# Swaps in a nanobody against a DUF1120 domain-containing protein

The target was a DUF1120 domain-containing protein, possibly a single domain of it. Its site consisted mostly of loops, with small contributions from a helix and a strand.

Target sequence: MKLRILLAWACAMAPLAGYAQVPSFKVAVQGELKPAACTMQVSEQGSFNYGKLKLKDLNKDTYTLLPVLERELRISCEARTKVALTASDPNAGLVPFKDPIVFFGGHGKSWSSSRQYGLRNEAGRAIGSWALMLVPGFTVDGQATDSIYSGDNGKSWDPSVGNFFHDDGSLETWGLPGLKEPAFGSVFQGTMRVQVALDRIAQLGVSTEVPFSGGAVLTLVYL

Starting nanobody (VHH): EVQLVESGGRLVRTGGSLRLSCAASGRTSGVYVMGWFRQAPGKEREVVAAIEWDSGTASHADFVKGRFTISRDNAKNTVYLQMNSLKPEDTAVYYCAALVLNKHGFETPYWGQGTQVTVSS

Backbone model:
Amino acid sequence: MKLRILLAWACAMAPLAGYAQVPSFKVAVQGELKPAACTMQVSEQGSFNYGKLKLKDLNKDTYTLLPVLERELRISCEARTKVALTASDPNAGLVPFKDPIVFFGGHGKSWSSSRQYGLRNEAGRAIGSWALMLVPGFTVDGQATDSIYSGDNGKSWDPSVGNFFHDDGSLETWGLPGLKEPAFGSVFQGTMRVQVALDRIAQLGVSTEVPFSGGAVLTLVYL
Amino acid sequence: EVQLVESGGRLVRTGGSLRLSCAASGRTSGVYVMGWFRQAPGKEREVVAAIEWDSGTASHADFVKGRFTISRDNAKNTVYLQMNSLKPEDTAVYYCAALVLNKHGFETPYWGQGTQVTVSS
Repeated sequence: MKLRILLAWACAMAPLAGYAQVPSFKVAVQGELKPAACTMQVSEQGSFNYGKLKLKDLNKDTYTLLPVLERELRISCEARTKVALTASDPNAGLVPFKDPIVFFGGHGKSWSSSRQYGLRNEAGRAIGSWALMLVPGFTVDGQATDSIYSGDNGKSWDPSVGNFFHDDGSLETWGLPGLKEPAFGSVFQGTMRVQVALDRIAQLGVSTEVPFSGGAVLTLVYL
Repeated sequence: EVQLVESGGRLVRTGGSLRLSCAASGRTSGVYVMGWFRQAPGKEREVVAAIEWDSGTASHADFVKGRFTISRDNAKNTVYLQMNSLKPEDTAVYYCAALVLNKHGFETPYWGQGTQVTVSS
């Protein structure tokens, strides 16, 4: 089970020990370490809505890729820090496909069934899958960056042609051009993309207006 | 409505080179991306490379690290995969794929039948 944690801390108190007597005095060092608090904002509150779809527009004999939808992602921190993102799928395993889906025009990543996000109807039936990425060129304090990812919990970083999110514990972040280490910054900003694949019509069930849904939990990781 | 025919798969030695071809025919006017996937025995099919038809912008999977290069010939409706420095782990059936865009922005994938590439040690 994965929990979203609000990173807001409101309190810092540093009581000073008083000086008790002459001819000696105490020096007390007290404080509270407060991590730089960051907030995440996704345009449209992170909602990606395909509206009403007509069955006649869907493929009968294979999956149908819906249009790519974009939102703006902004991470704002109280002080310059290093952050990464990781993602998890609340609908993990609700994927009807055995073969990979060609999401985002096939950009450099394999979307095998184990890497796809679940997509279900109101009855809980798997009716498709979807994928999530951040477009290359995310800015850090207004500077364009390279996408980098870590499969070893931040010990090493490899470049990529974008930030791709799988529910596998990997970390995604950004480095200054040509660097393979996370950049310090106060504002991280760029474009998020999602794309849905719906199963063939025979697999969608009989309802003509059944809503479908999926989701991802994006978690900030302070580095 | 789009047919994809791969050719060029064969047996090669480690360190060798090979060029695959995929010819598209039929209603190709809506093709906006073509690419190569591969499937080794016991493994899932994975993307190798893709190319945007109009712009020629290409992408390659990390595991090929500049050993493979996708290219296109628009006049022949053909994409190529140049494979250099082949390794035994490159042994797989290689599939051509195309994405065809309709007027609503929906995409339809088409697949070829595959061509076998075998890399001997």

All structures and outcomes here were computed predictions, untested by experiment. Residues were numbered sequentially along each chain, without an antibody numbering scheme.

## Trial 1: Pro109Val

The binder's Pro109, in CDR3, rested against target Thr62 and Tyr63. Pro109Val, when placed in the starting design, shifted predicted binding very unfavorably. The variant had no reliable pose, so its contacts could not be read. Proline's ring restricts the backbone, and valine may have failed to hold the loop in shape.

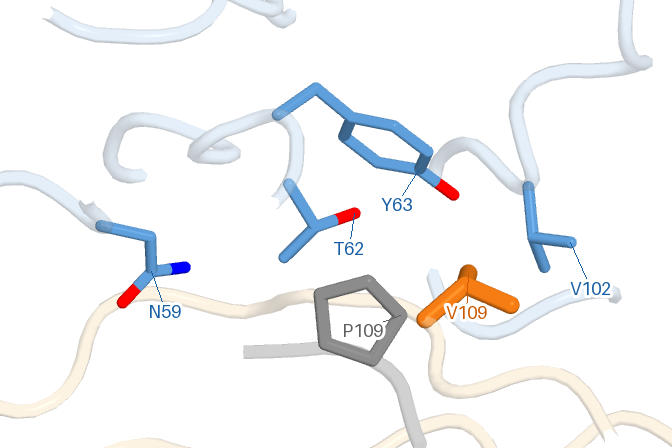
Pro109Val near target Thr62 and Tyr63, with the old side chain gray, the new one orange and target residues blue. Throughout, dashed lines are the polar contacts of just the one model drawn; a bond that most other predictions lack is treated as absent in the text.

## Trial 2: Thr108Ser

Thr108, in CDR3, lay against target Asn59 and hydrogen-bonded to it. Bottom line on Thr108Ser: much poorer predicted binding. No dependable placement emerged. Since serine kept the hydroxyl, threonine's methyl group probably mattered, either for packing or for orienting the hydrogen bond.

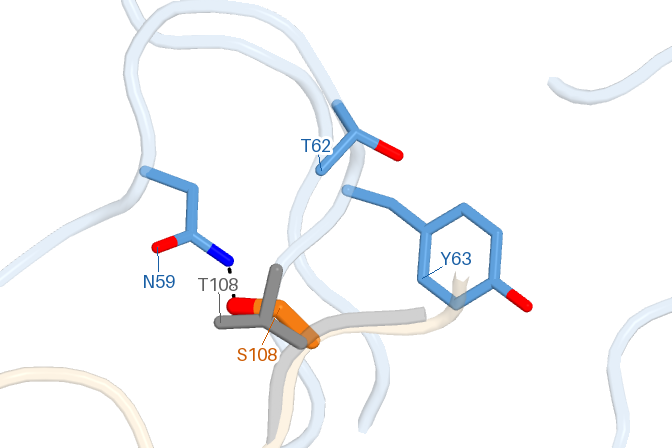
Thr108Ser beside target Asn59, Thr62 and Tyr63.

## Trial 3: Pro109Ala

This swap put alanine where the binder's proline met target Thr62 and Tyr63. For the binder carrying Pro109Ala, predicted association was disfavored relative to the starting design. The pose was uncertain, although the penalty was smaller than with valine. Both lacked proline's ring, but a small, unbranched side chain may have been easier to accommodate.

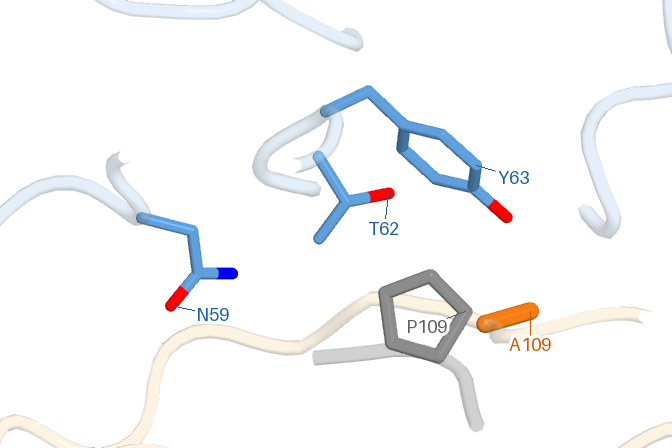
Pro109Ala with target Asn59, Thr62 and Tyr63.

## Trial 4: Ser59Asp and Phe106Asp

Ser59, in CDR2, only grazed target Gly106, His107 and Gly108. Phe106, in CDR3, nestled among target Asp57, Leu58, Thr64, Leu66 and Pro67. Together, the two aspartates shifted predicted binding sharply for the worse. The binder found no clear placement. A carboxylate probably suited neither the target's leucines nor its acidic Asp57, but the two swaps' effects could not be separated.

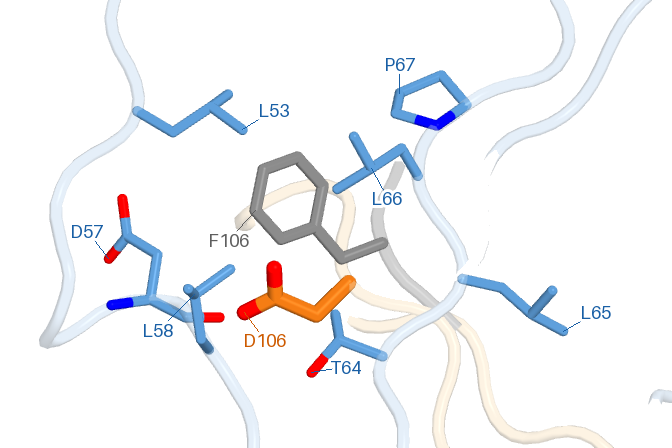
Phe106Asp laid onto the earlier pose, among target Asp57, Leu58, Thr64, Leu66 and Pro67.

## Trial 5: Phe106Leu

Leucine replaced the binder's aromatic ring at the patch around target Leu58 and Leu66. The bottom line on Phe106Leu was much poorer predicted binding. Its contacts remained unresolved. Hydrophobic character alone seemed insufficient, perhaps because leucine could not cover the patch as a broad, flat ring did.

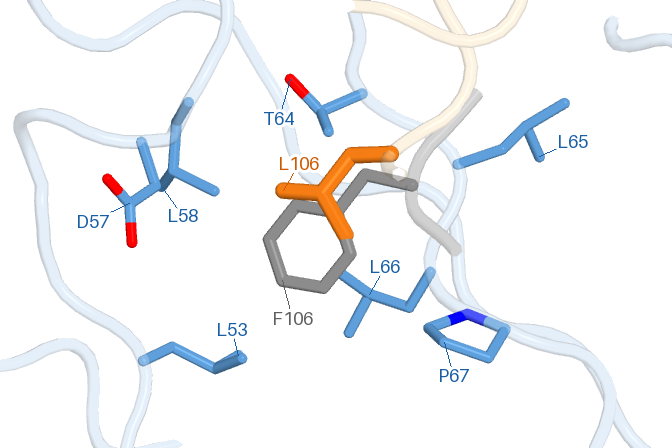
Phe106Leu near target Leu53, Leu58, Leu66 and Pro67.

## Trial 6: Gly105Met and Phe106Arg

Gly105, in CDR3, skimmed target Leu65, Leu66 and Pro67, while the neighboring Phe106 occupied the largely nonpolar patch. With Gly105Met and Phe106Arg, modelled association was strongly disfavored relative to the starting design. No trustworthy pose resulted. Burying arginine's charge was a plausible cost, though methionine could also have contributed.

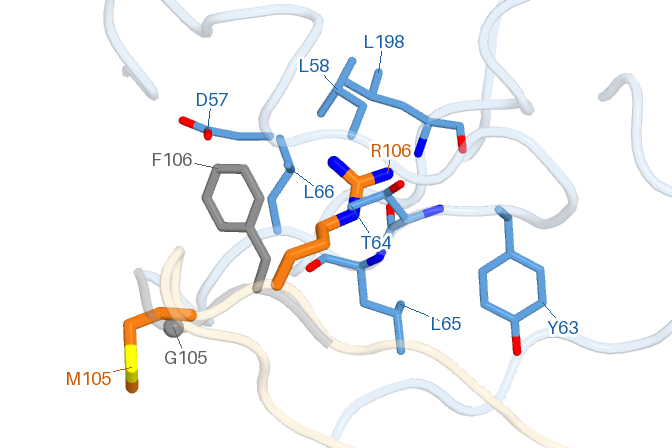
Gly105Met and Phe106Arg laid onto the earlier pose, near target Asp57, Leu58, Leu65 and Leu66.

## Trial 7: Pro109Ile

Isoleucine brought more bulk to the proline's place beside target Thr62 and Tyr63. Placed in the starting design, Pro109Ile caused a large unfavorable shift in predicted binding. The arrangement of the complex was unclear. As with valine, branching close to the backbone may have compounded the loss of the ring.

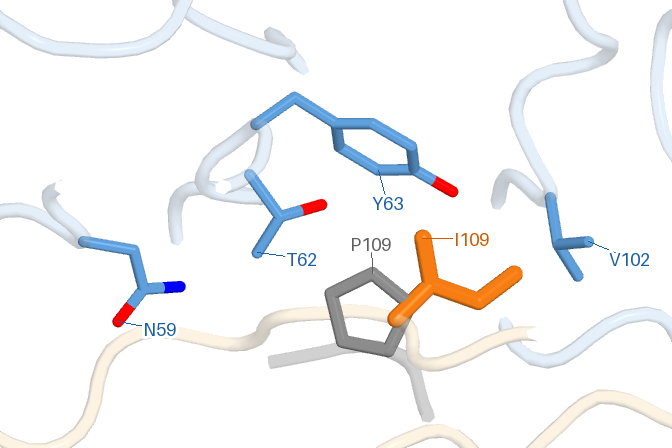
Pro109Ile beside target Asn59, Thr62, Tyr63 and Val102.

## Trial 8: Gly105Lys

This swap added a long, charged side chain where the binder's glycine brushed target Leu65, Leu66 and Pro67. Bottom line on Gly105Lys: improved predicted binding, and the variant became the current lead. Lys105 made only glancing contact with target Pro67, so the contacts did not explain the gain.

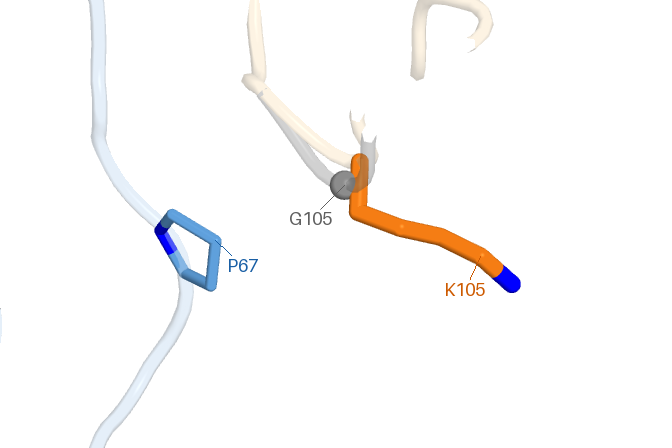
Gly105Lys next to target Pro67.

## Trial 9: Glu52Asp and Thr57Tyr

In CDR2, Glu52 scarcely reached target His107, and Thr57 had no consistent partner. For the binder carrying Glu52Asp and Thr57Tyr, predicted association was strongly favored over the current lead, and both swaps were kept.

Asp52 hydrogen-bonded to target His107, while Tyr57 lay against the same histidine. The binder's Ala50 also met it, and the binder's Leu99 gained contact with target Leu65. A shorter acid and an aromatic ring plausibly gave the histidine both a polar partner and a surface to rest on, though neither swap could be credited alone.

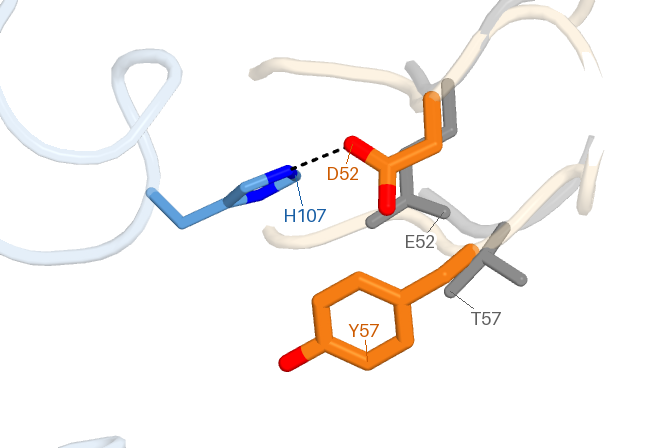
Glu52Asp and Thr57Tyr with target His107.

## Trial 10: Phe106Asn

A small, neutral amide replaced the binder's ring against target Leu58, Leu66 and Pro67. Phe106Asn, when placed in the current lead, shifted computed binding very unfavorably. The variant could not be positioned reliably. Like leucine, asparagine probably covered too little of the patch, and its polarity would have been costly to bury.

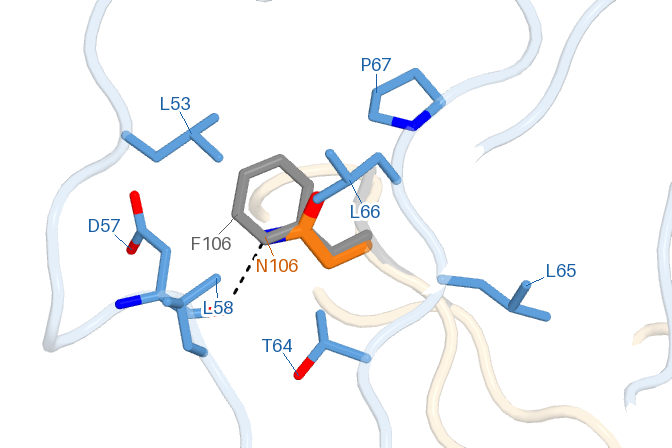
Phe106Asn among target Leu53, Asp57, Leu58, Leu66 and Pro67.

## Trial 11: Asp52Lys

This swap reversed the charge of the CDR2 residue that hydrogen-bonded to target His107. The bottom line on Asp52Lys was much poorer predicted binding. Lys52 found no lasting partner, and target His107 also lost its contact with binder Ala50 and its hydrogen bond with binder Ser59. Lysine was longer and could not accept a hydrogen bond through its side chain, which likely disrupted the whole cluster.

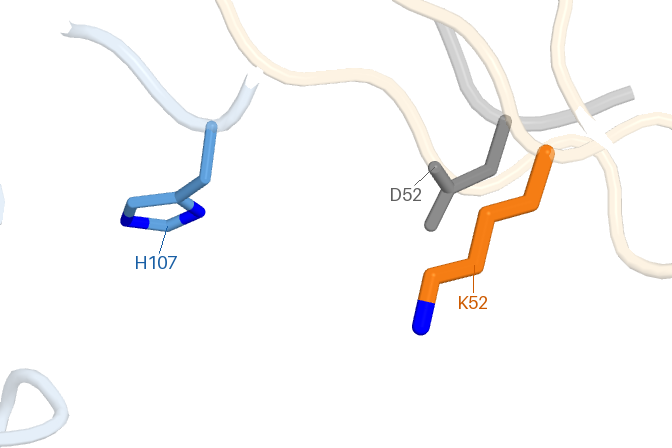
Asp52Lys with target His107.

## Trial 12: Tyr57Asn and Leu99Lys

The binder's Tyr57 leaned on target His107, and its Leu99, in CDR3, touched target Leu65, Val102 and Gly105. With Tyr57Asn and Leu99Lys, predicted association was heavily disfavored relative to the current lead. No well-defined pose remained. Losing the aromatic surface, placing a charge among nonpolar neighbors, or both could have been responsible.

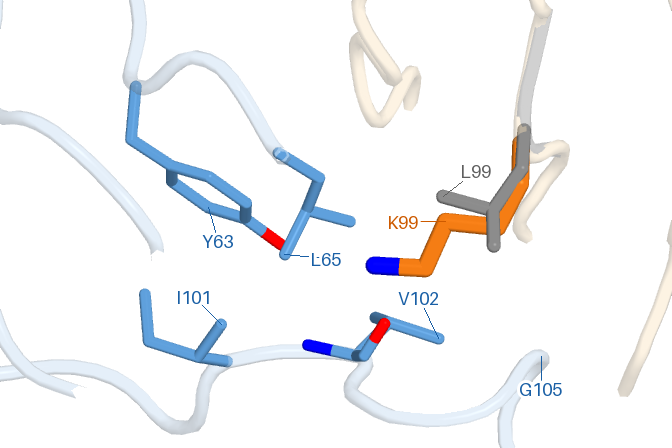
Leu99Lys laid onto the earlier pose, near target Tyr63, Leu65, Val102 and Gly105.

## Trial 13: Tyr57Ser and Ser59Glu

The binder's Tyr57 and Ser59 both touched target His107, with Ser59 also forming a hydrogen bond. Placed in the current lead, Tyr57Ser and Ser59Glu shifted modelled binding steeply downward. The new contacts were uncertain. Serine may have offered too little surface at binder position 57, and glutamate may have crowded position 59, but neither was tested alone.

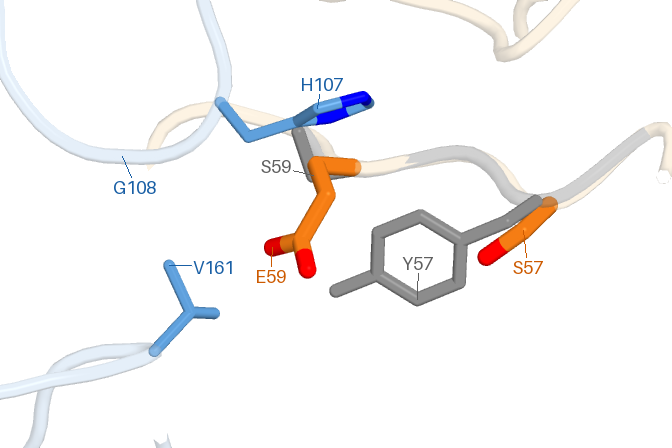
Tyr57Ser and Ser59Glu laid onto the earlier pose, beside target His107, Gly108 and Val161.

## Trial 14: Glu107Tyr

Glu107, in CDR3, lay against target Leu65, shared a backbone-to-backbone hydrogen bond with it, and hydrogen-bonded to target Gln195. Bottom line on Glu107Tyr: improved predicted binding, and the swap joined the current lead.

Tyr107 kept both interactions with target Leu65 and gave up Gln195. It also reached target Leu66 and hydrogen-bonded through its own backbone to target Asn59. The pose shifted, bringing binder Tyr32 onto target Gly105 and rearranging framework contacts, including loss of the bond from binder Glu44 to target Ser112. The ring probably suited the two leucines better than a carboxylate did, although the shift itself may have contributed.

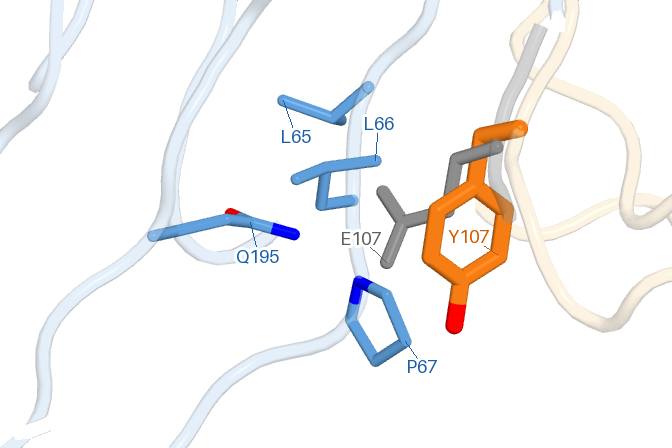
Glu107Tyr with target Leu65, Leu66, Pro67 and Gln195.

## Trial 15: Tyr32Arg

Tyr32, in CDR1, covered target Gly105 and hydrogen-bonded to its backbone. For the binder carrying Tyr32Arg, predicted association was disfavored relative to the current lead, so tyrosine stayed. Arg32 made no persistent contact, though binder Val47 picked up target Val102. A flat ring likely fitted the exposed glycine backbone better than a flexible, charged chain.

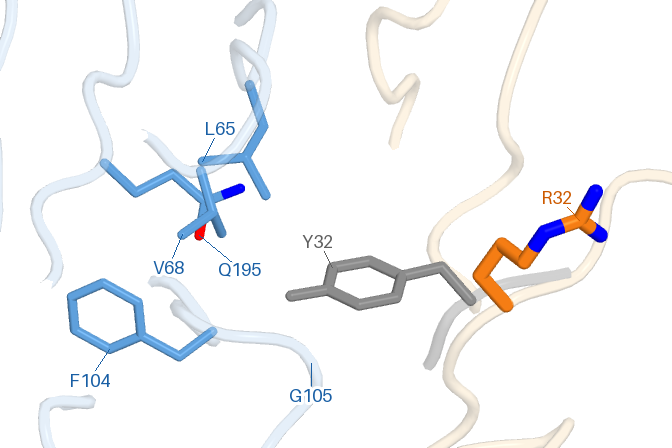
Tyr32Arg near target Leu65, Phe104 and Gly105.

## The best design

The best design came from trial 14 and carried Glu52Asp, Thr57Tyr, Gly105Lys and Glu107Tyr. Its predicted binding was far better than the starting design's, and its modelled interface was well defined.

Final sequence: EVQLVESGGRLVRTGGSLRLSCAASGRTSGVYVMGWFRQAPGKEREVVAAIDWDSGYASHADFVKGRFTISRDNAKNTVYLQMNSLKPEDTAVYYCAALVLNKHKFYTPYWGQGTQVTVSS

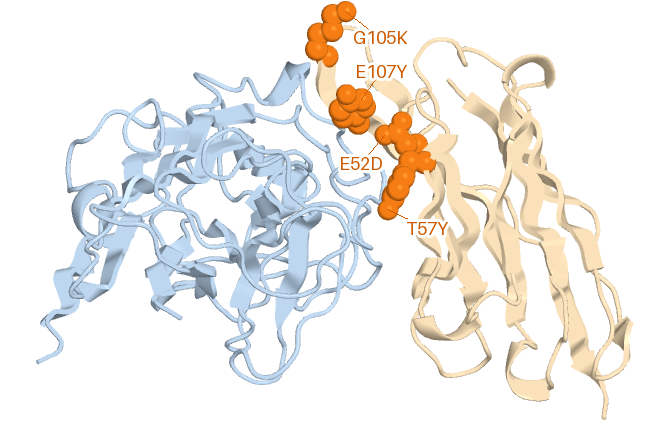
The whole final complex, with the target pale blue, the binder pale orange and side chains that differ from the start as orange spheres.

## What this target wants from a binder

In CDR3, the predictions favored Phe106 on the target patch of Leu53, Leu58, Leu66 and Pro67, followed by aromatic Tyr107 along target Leu65 and Leu66. They also favored Thr108, with both hydroxyl and methyl, at target Asn59, and rigid Pro109 against target Thr62 and Tyr63. Lysine was preferred to glycine at binder position 105, for no evident structural reason.

Near target His107, the predictions favored a short acid at binder position 52 paired with tyrosine at 57, although the Asp52 hydrogen bond was not among the final design's contacts. Binder Tyr32 supplied a ring and a hydrogen bond at target Gly105. Small, polar Ser59 and nonpolar Leu99 also lined the binder's interface, but were changed only alongside other swaps. Framework salt bridges, from Arg45 to target Asp99 and from Asp62 to target Lys109, went untested.

On the binder, the predictions argued against replacing Phe106 with aliphatic or polar side chains, trimming Thr108 to serine, exchanging Pro109, especially for a branched residue, and putting long, positive side chains at positions 32 or 52.